Scientist: How does the starting antibody Fv sit on its target, U-scoloptoxin(16)-Er7a from Ethmostigmus rubripes?

The target is: WLSIGKIAIKDGKCDPKNGNLYAIGEKWYNDEDCFEITCVQGDKGSVAQQVASCPVHAVKPGCELVFPGGTYPKCCPYYECPNS

The starting design is: VH: QVQLVQSGAEVKKPGASVKVSCKASGYTYDYFYYHWVRQAPGQGLEWMGRILLLDGKTKYAPRLQDRVTMTRDTSTSTVYMELSSLRSEDTAVYYCARTGASKVIRYWGQGTTVTVSS VL: DVVMTQSPLSLPVTLGQPASISCKSSQSLLDSKGNNLLHWFQQRPGQSPRRLIYKASNRSSGVPDRFSGSGSGTDFTLKISRVEAEDVGVYYCMQNFQLPYTFGQGTRLEIK

Structure prediction before any mutation:
Amino acid sequence: WLSIGKIAIKDGKCDPKNGNLYAIGEKWYNDEDCFEITCVQGDKGSVAQQVASCPVHAVKPGCELVFPGGTYPKCCPYYECPNS
Amino acid sequence: QVQLVQSGAEVKKPGASVKVSCKASGYTYDYFYYHWVRQAPGQGLEWMGRILLLDGKTKYAPRLQDRVTMTRDTSTSTVYMELSSLRSEDTAVYYCARTGASKVIRYWGQGTTVTVSS
Amino acid sequence: DVVMTQSPLSLPVTLGQPASISCKSSQSLLDSKGNNLLHWFQQRPGQSPRRLIYKASNRSSGVPDRFSGSGSGTDFTLKISRVEAEDVGVYYCMQNFQLPYTFGQGTRLEIK
């Protein structure tokens, strides 16, 4: 899934408040939420953030949702079913 | 950015029920767990239960399981907590909280004050 | 239930000095994947809690580097290297290793 949102701007770059600034096209990761974020062109010469998130799978009754950790997309949850 | 906005303060009489809402905005999707945590005046934090937005599966604190019900509406990214048979010791601030992609709480709502008095 | 015990319960600190808060659990919080399922939250006066540290030692995004967490198993510590005025509040440890999830009693940090 992709979404576009506002982000703080400093020196014409995306400022996610993580100690770094990112130019248009540069990426960073939110491993805890399992997001890949890209600095993109915003309105009127500004910048915005594009957030890529994990695909949503259909509910599997009787299975457990597993959170594997790591960096997007490796951190995306998956179902683990008994006897499989 | 993630925001959790809760419904307003409530005043209830003993024996009544209360239903508190928590609406998520920003970057949200169905894999998030929502927790409810309450805090009586001058006291610490008490975990009440959790619900997965995706499937509505719940886990409740055993001390509250006979009185608490958690539900969700995926179309509005809203979760609800209902506490029945209210007593004066249920007077507290009720917080919703959301995990990230893990099961670890990260974001908290502003809190909803529930006062139970006769 | 897993009992979480914090010490001290009240912690007066001089501005600029270090602070240390202990959290002890009644059983190990180390899971089979090597994670310590112990987390630290800060609640400033009149505000909602916010997460500082997750899985014992990982600092949340936006949390100053003067905050650090350590420990494993049953014994955990939150440290503030140089206390600032904005650090006033109550600090809670929490476990999500075993249901029901439980918090410590809280440690009230105040400036002398």

Colleague: Every structure and binding effect here is computed, not measured. Numbering runs sequentially along each chain, not by an antibody scheme.

The heavy-chain loops CDR-H1 and CDR-H2 cover a largely hydrophobic target surface that includes Phe35, Val59, Leu65, Phe67, Pro77 and Tyr79. CDR-H3 meets the target's acidic Glu32 and Asp33, where heavy-chain Arg98 and Arg106 and light-chain Arg51 form salt bridges. Each trial edits the best design so far, the template.

Scientist: Heavy-chain Leu54, in CDR-H2, rests on target Val59 and Tyr79. What's the predicted binding outcome of L54Y?

Colleague: No meaningful shift, so leucine stays. Tyrosine keeps target Val59, exchanges Tyr79 for Val56 and His57, and hydrogen-bonds to the His57 backbone. The gains and loss may balance.

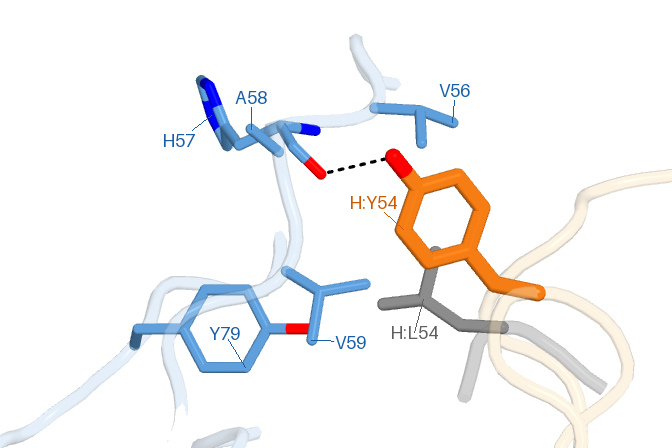
Heavy-chain L54Y near target His57, Val59 and Tyr79, with the old side chain gray, the new one orange and target residues blue. Only one of the repeated predictions is pictured each time, with dashes for its possible hydrogen bonds; only those that persist from model to model count as bonds in the text.

Scientist: Heavy-chain Lys103, in CDR-H3, lies against target Phe67. Would ordering K103N give me a better binder than I have now?

Colleague: Yes, a far better one is predicted, and it becomes the template. Asparagine still meets target Phe67, but the pose shifts: heavy-chain Phe32 reaches that ring too, and heavy-chain Tyr31 leaves target Val56 and Leu65 for Cys54. A short, neutral side chain may suit this hydrophobic spot better than a long, charged one.

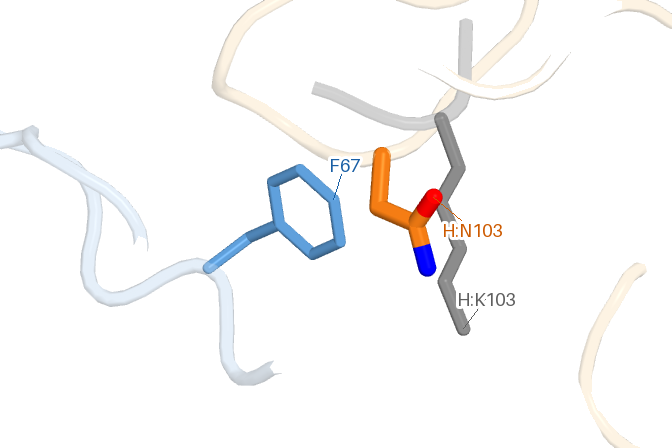
Heavy-chain K103N beside target Phe67.

Scientist: Heavy-chain Tyr31, in CDR-H1, contacts target Cys54 and Pro77 and hydrogen-bonds to the Cys54 backbone. Would Y31F be a stronger or a weaker candidate?

Colleague: Neither; it seems equivalent in the model and isn't kept. Phenylalanine loses the hydrogen bond but adds packing against target His57, which may compensate.

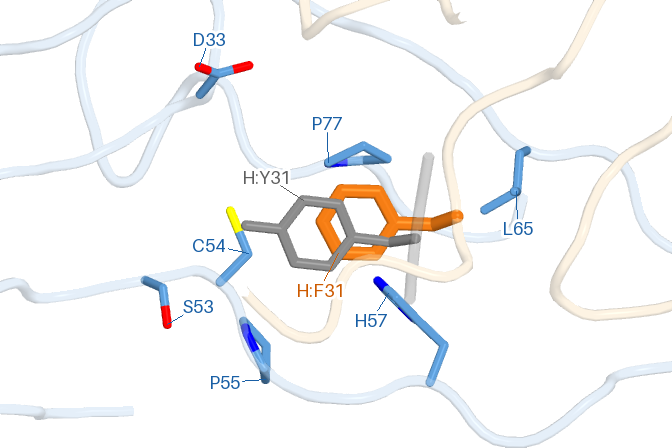
Heavy-chain Y31F among target Cys54, His57 and Pro77.

Scientist: Light-chain Lys33, in CDR-L1, just grazes target Val66. Choose one label for K33W: beneficial, detrimental, or neutral.

Colleague: Neutral, by prediction, so the template stands. Tryptophan finds no lasting target contact, so its large ring probably has nothing to contribute.

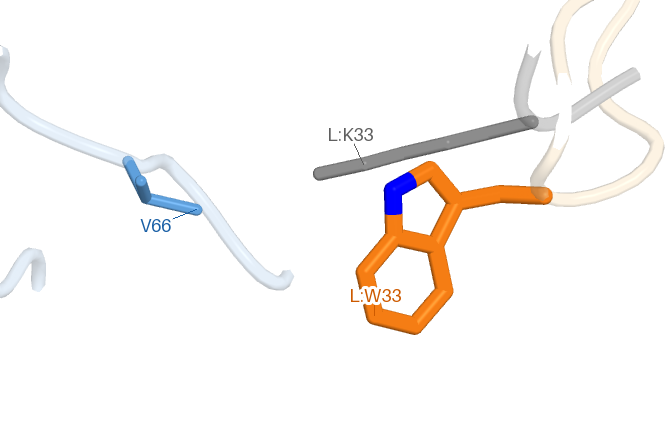
Light-chain K33W near target Val66.

Scientist: Heavy-chain Leu54 touches target Val59 and Tyr79, while heavy-chain Ala101, in CDR-H3, shares a backbone hydrogen bond with target Glu32. Is L54I with A101V a poorer binder than the template?

Colleague: Yes, it is predicted to be poorer, and both edits are dropped. Valine keeps the bond and packs against target Glu32, Asp33 and Cys34, but isoleucine only skims target Val56, Val59 and Tyr79. That looser fit may be the cost, though this trial can't separate the edits.

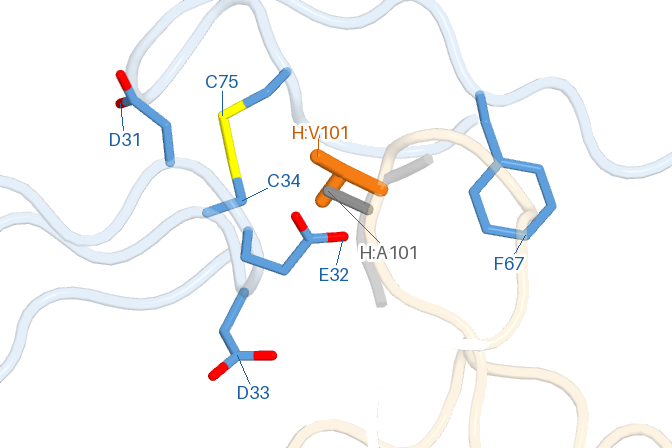
Heavy-chain A101V beside target Glu32, Asp33 and Cys34.

Scientist: Heavy-chain Tyr33, in CDR-H1, leans on target Phe67, and heavy-chain Arg98, in CDR-H3, forms a salt bridge with target Asp33. What's the outcome of Y33T with R98K?

Colleague: A reduction in predicted binding, so neither is kept. Both replacements hardly reach their partners, and the salt bridge goes although lysine is still positive. Lost reach at either position could be responsible.

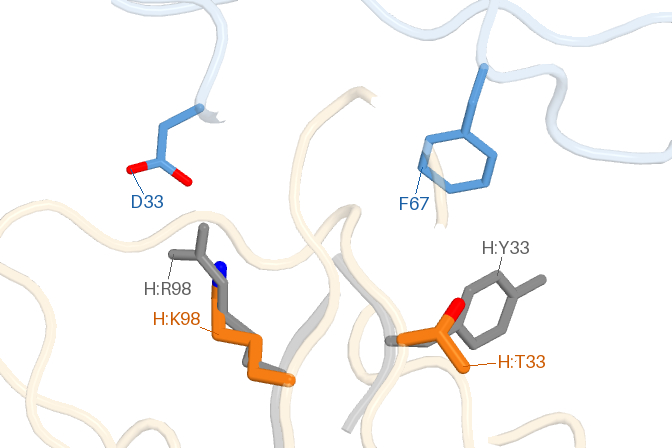
Heavy-chain Y33T and R98K with target Asp33 and Phe67.

Scientist: Light-chain Ser61, in CDR-L2, brushes target Glu32. Would ordering S61R give me a better binder?

Colleague: No, an equivalent one is expected, so serine stays. Arginine only grazes target Pro16 and Asn30 and forms no salt bridge, so the added charge apparently goes unused.

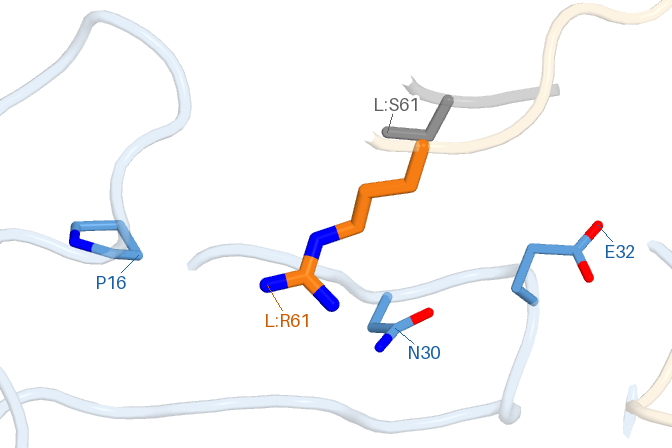
Light-chain S61R near target Pro16, Asn30 and Glu32.

Scientist: Heavy-chain Phe32, in CDR-H1, sits against target Asp33 and Phe67. Would F32S be a stronger or a weaker candidate?

Colleague: Weaker, the prediction suggests, so phenylalanine remains. Serine holds no stable target contact, and its loop neighbours rearrange. The ring probably fills space that a small polar group cannot.

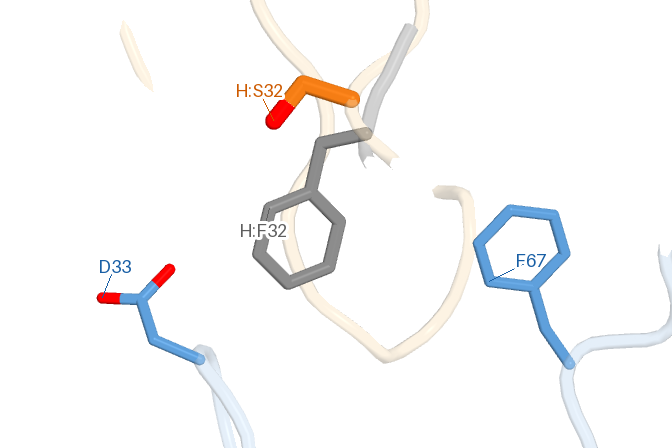
Heavy-chain F32S with target Asp33 and Phe67.

Scientist: Heavy-chain Arg106, in CDR-H3, lies along target Glu32 and forms a salt bridge with it. Is R106H beneficial, detrimental, or neutral?

Colleague: Neutral, as modelled, and it isn't adopted. Histidine keeps the packing without the salt bridge, suggesting that this charge pair is dispensable in this template.

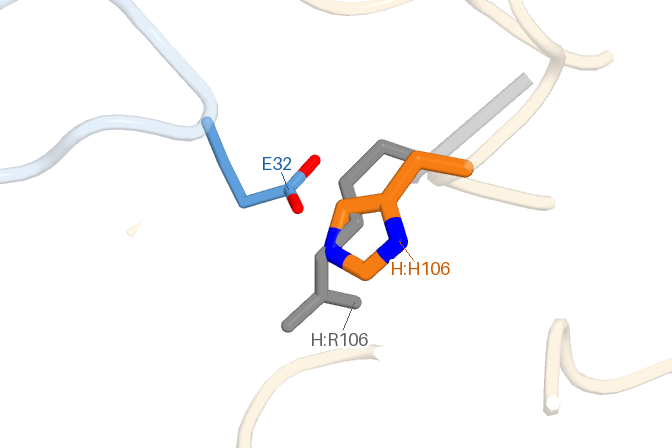
Heavy-chain R106H beside target Glu32.

Scientist: Heavy-chain Thr99, in CDR-H3, has no persistent contact with the target. Is T99E a poorer binder than the template?

Colleague: Yes, a poorer one by prediction, so threonine stays. Glutamate doesn't engage the target either, but heavy-chain Tyr33, Leu52 and Leu54 lose target Phe67, Leu65 and Tyr79, respectively. The charge may disturb how the loops are held.

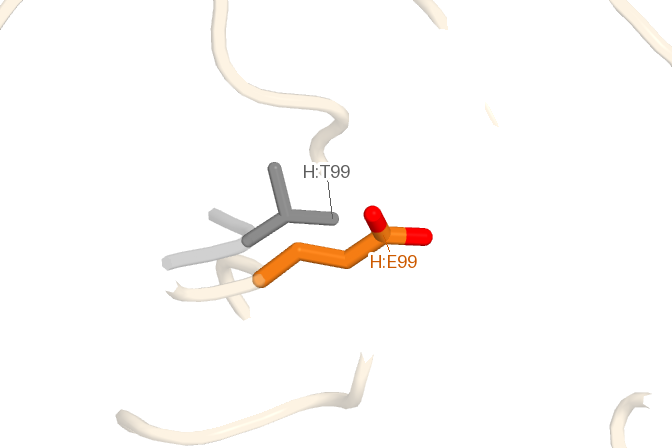
Heavy-chain T99E, with no target residue close enough to draw.

Scientist: Heavy-chain Asp30, in CDR-H1, lightly touches target Val56. What's the binding outcome of D30M?

Colleague: No meaningful shift is predicted, and the template is unchanged. Methionine settles against target Val56, but heavy-chain Tyr29 loses target Phe35 and heavy-chain Leu54 loses target Tyr79. It looks like an even trade.

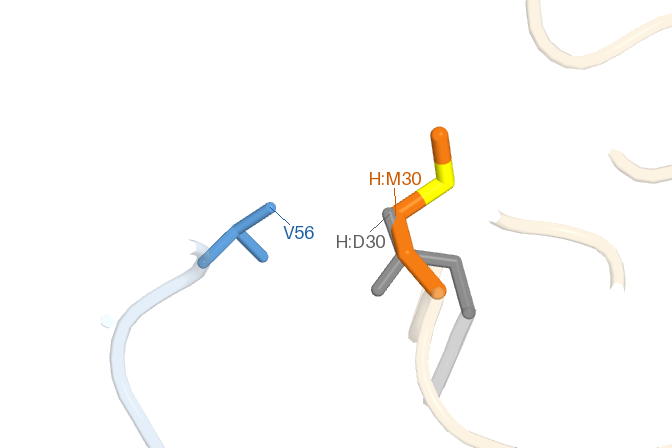
Heavy-chain D30M beside target Val56.

Scientist: Heavy-chain Tyr29, in CDR-H1, contacts target Phe35, while heavy-chain Ser102, in CDR-H3, has no regular target partner. Would ordering Y29Q with S102I give me a better binder?

Colleague: Yes, a better one is predicted, and both edits enter the template. Glutamine keeps target Phe35, isoleucine just reaches target Glu32, and heavy-chain Tyr31 gains target His57. These small changes don't clearly explain the gain, and neither edit can be credited alone.

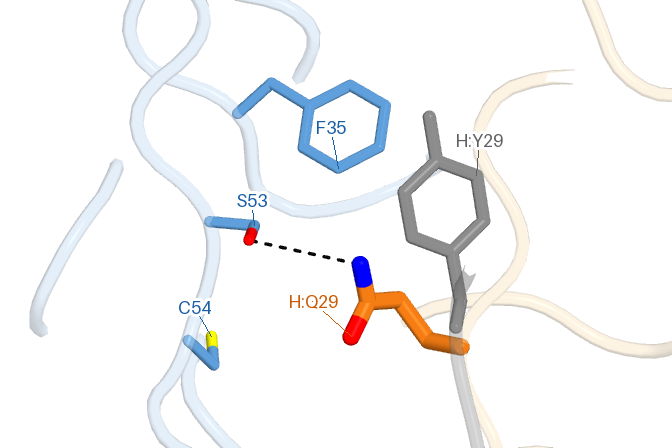
Heavy-chain Y29Q near target Phe35, Ser53 and Cys54.

Scientist: Heavy-chain Gly100, in CDR-H3, skims target Glu32 and Phe67. Would G100T be a stronger or a weaker candidate?

Colleague: Neither; it is modelled as equivalent, so glycine stays. Threonine hydrogen-bonds to both the backbone and side chain of target Glu32. However, the pose shifts, taking heavy-chain Tyr27 off target Gln49 and Val51 and heavy-chain Phe32 off target Asp33, which may cancel the benefit.

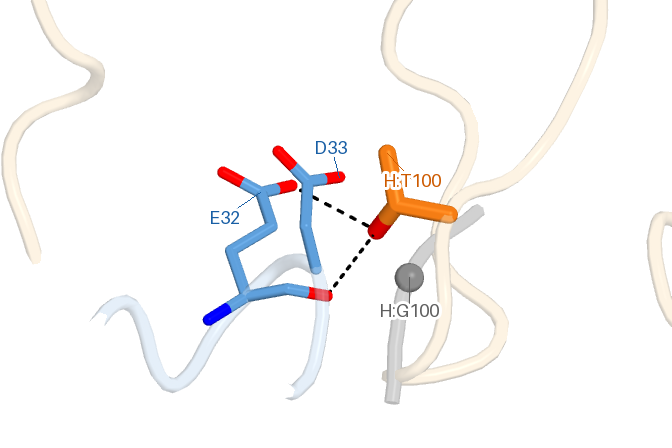
Heavy-chain G100T beside target Glu32 and Asp33.

Scientist: Heavy-chain Tyr27, in CDR-H1, covers target Phe35 and Val51 and hydrogen-bonds to target Gln49. Choose a label for Y27V: beneficial, detrimental, or neutral.

Colleague: Neutral in the prediction, and not carried forward. Valine retains only target Phe35, suggesting that the other contacts add little.

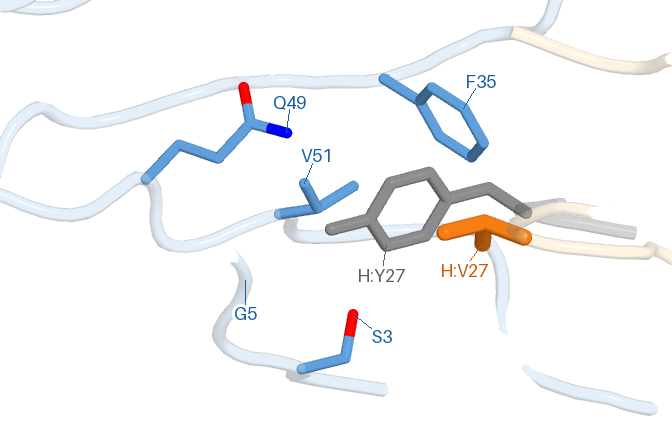
Heavy-chain Y27V near target Phe35, Gln49 and Val51.

Scientist: Heavy-chain Tyr31 now rests on target Cys54, His57 and Pro77. Is Y31F, made in this background, a poorer binder than the template?

Colleague: No, it is predicted to be better, and becomes the template. Phenylalanine contacts target Cys54, Phe67 and Pro77, while heavy-chain Gln29 gains hydrogen bonds to the backbone of target Cys34 and Cys54. The same edit is neutral before Y29Q and S102I. Here tyrosine has no hydrogen bond to the target to lose, and removing its hydroxyl may let the loop seat that glutamine.

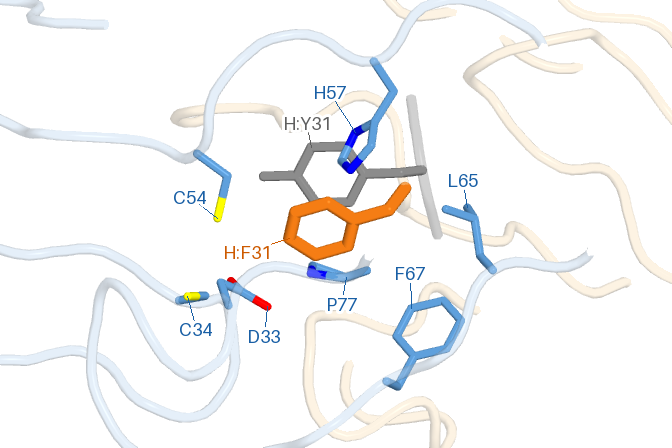
Heavy-chain Y31F among target Cys54, Phe67 and Pro77.

Scientist: Heavy-chain Arg106 still has its packing and salt bridge with target Glu32. What's the binding outcome of R106K?

Colleague: A large predicted reduction, so arginine stays. Lysine keeps both contacts and even adds a salt bridge to target Asp33, but heavy-chain Gln29 loses its hydrogen bonds to the backbone of target Asp33 and Cys34. Since histidine is tolerated in an earlier template, the harm may be indirect, through CDR-H1.

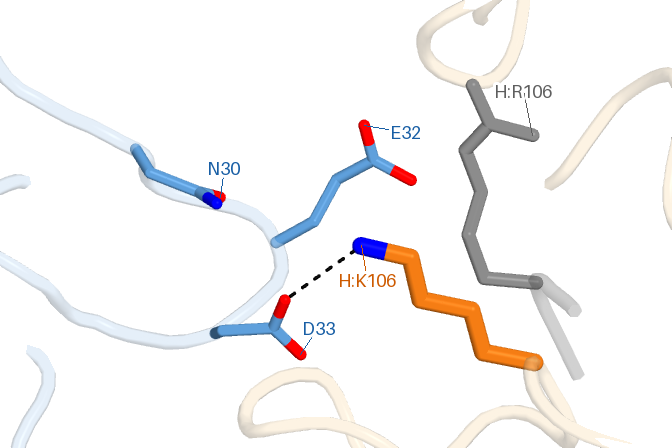
Heavy-chain R106K with target Asn30, Glu32 and Asp33.

Scientist: Heavy-chain Lys57, in CDR-H2, makes glancing contact with target Cys63. Would ordering K57S give me a better binder?

Colleague: No, a worse one is expected, so lysine remains. Serine loses that contact, and heavy-chain Gln29 lets go of target Cys34 and Ser53. So faint a local contact hardly explains the result, and the effect may again be indirect.

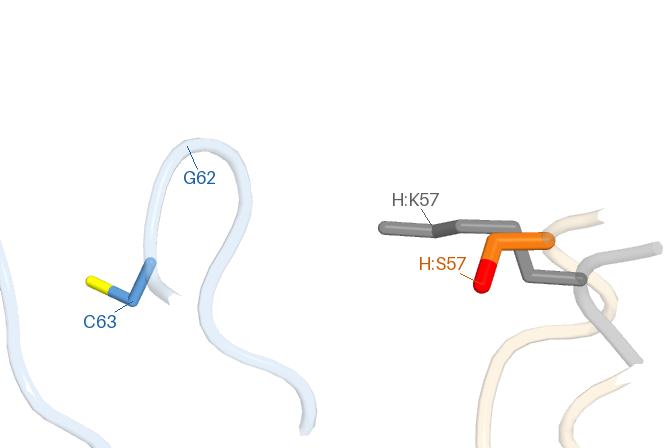
Heavy-chain K57S near target Gly62 and Cys63.

Scientist: Heavy-chain Leu54 now nestles against target His57, Val59 and Tyr79. Would L54V be a stronger or a weaker candidate?

Colleague: Far weaker, it seems from the prediction, so leucine stays. Valine scarcely reaches those residues, and heavy-chain Gln29 loses contacts too. Reach and shape probably matter: leucine and tyrosine both pack here, whereas valine and isoleucine, which branch next to the backbone, fall short.

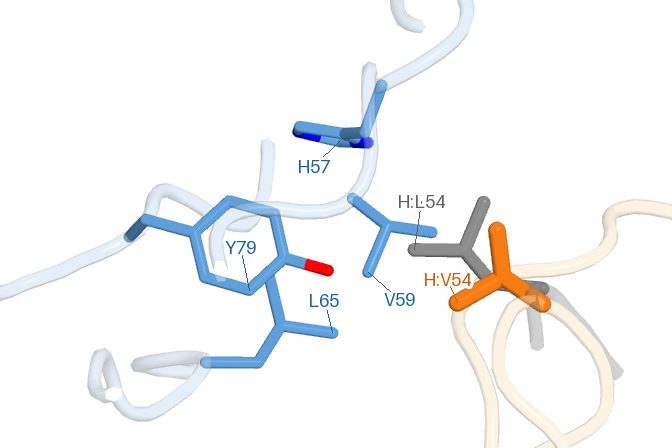
Heavy-chain L54V near target His57, Val59 and Tyr79.

Scientist: Which design is best overall?

Colleague: The one carrying heavy-chain Y29Q, Y31F, S102I and K103N, with the light chain unchanged. It is predicted to bind far better than the start, and its interface is modelled with confidence.

Its sequence is: VH: QVQLVQSGAEVKKPGASVKVSCKASGYTQDFFYYHWVRQAPGQGLEWMGRILLLDGKTKYAPRLQDRVTMTRDTSTSTVYMELSSLRSEDTAVYYCARTGAINVIRYWGQGTTVTVSS VL: DVVMTQSPLSLPVTLGQPASISCKSSQSLLDSKGNNLLHWFQQRPGQSPRRLIYKASNRSSGVPDRFSGSGSGTDFTLKISRVEAEDVGVYYCMQNFQLPYTFGQGTRLEIK

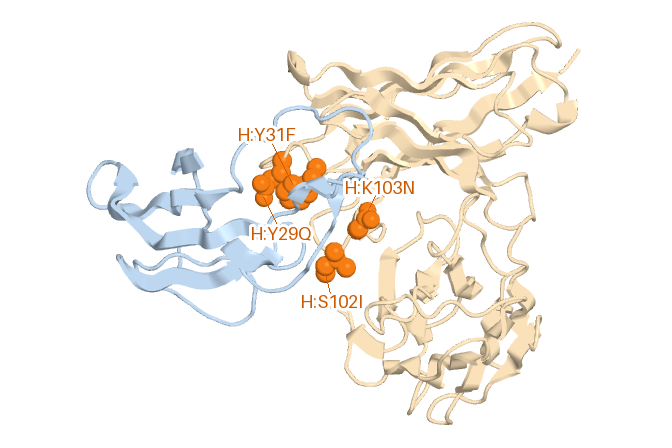
The whole final complex, with the target pale blue, the binder pale orange and the side chains that differ from the start as orange spheres.

Scientist: What does this target want from a binder?

Colleague: The predictions favor aromatic rings at heavy-chain positions 31, 32 and 33 around target Phe67, with neutral asparagine rather than lysine at heavy-chain 103. Heavy-chain 54 needs enough reach to pack against target Val59 and its neighbours, as leucine does. Heavy-chain Phe31 is preferred to tyrosine once Gln29 and Ile102 are present, with the glutamine hydrogen-bonding to the target's backbone.

At target Glu32 and Asp33, the favored design keeps salt bridges from heavy-chain Arg98 and Arg106 and light-chain Arg51, plus backbone hydrogen bonds from heavy-chain Ala101 and Ile102.

The predictions argue against shrinking heavy-chain Phe32, Leu54 or Lys57, shortening heavy-chain Tyr33 and Arg98 together, and placing glutamate at heavy-chain 99 or lysine at heavy-chain 106. Larger side chains at the light-chain fringe bring no predicted gain, and a new contact elsewhere must be weighed against those it displaces.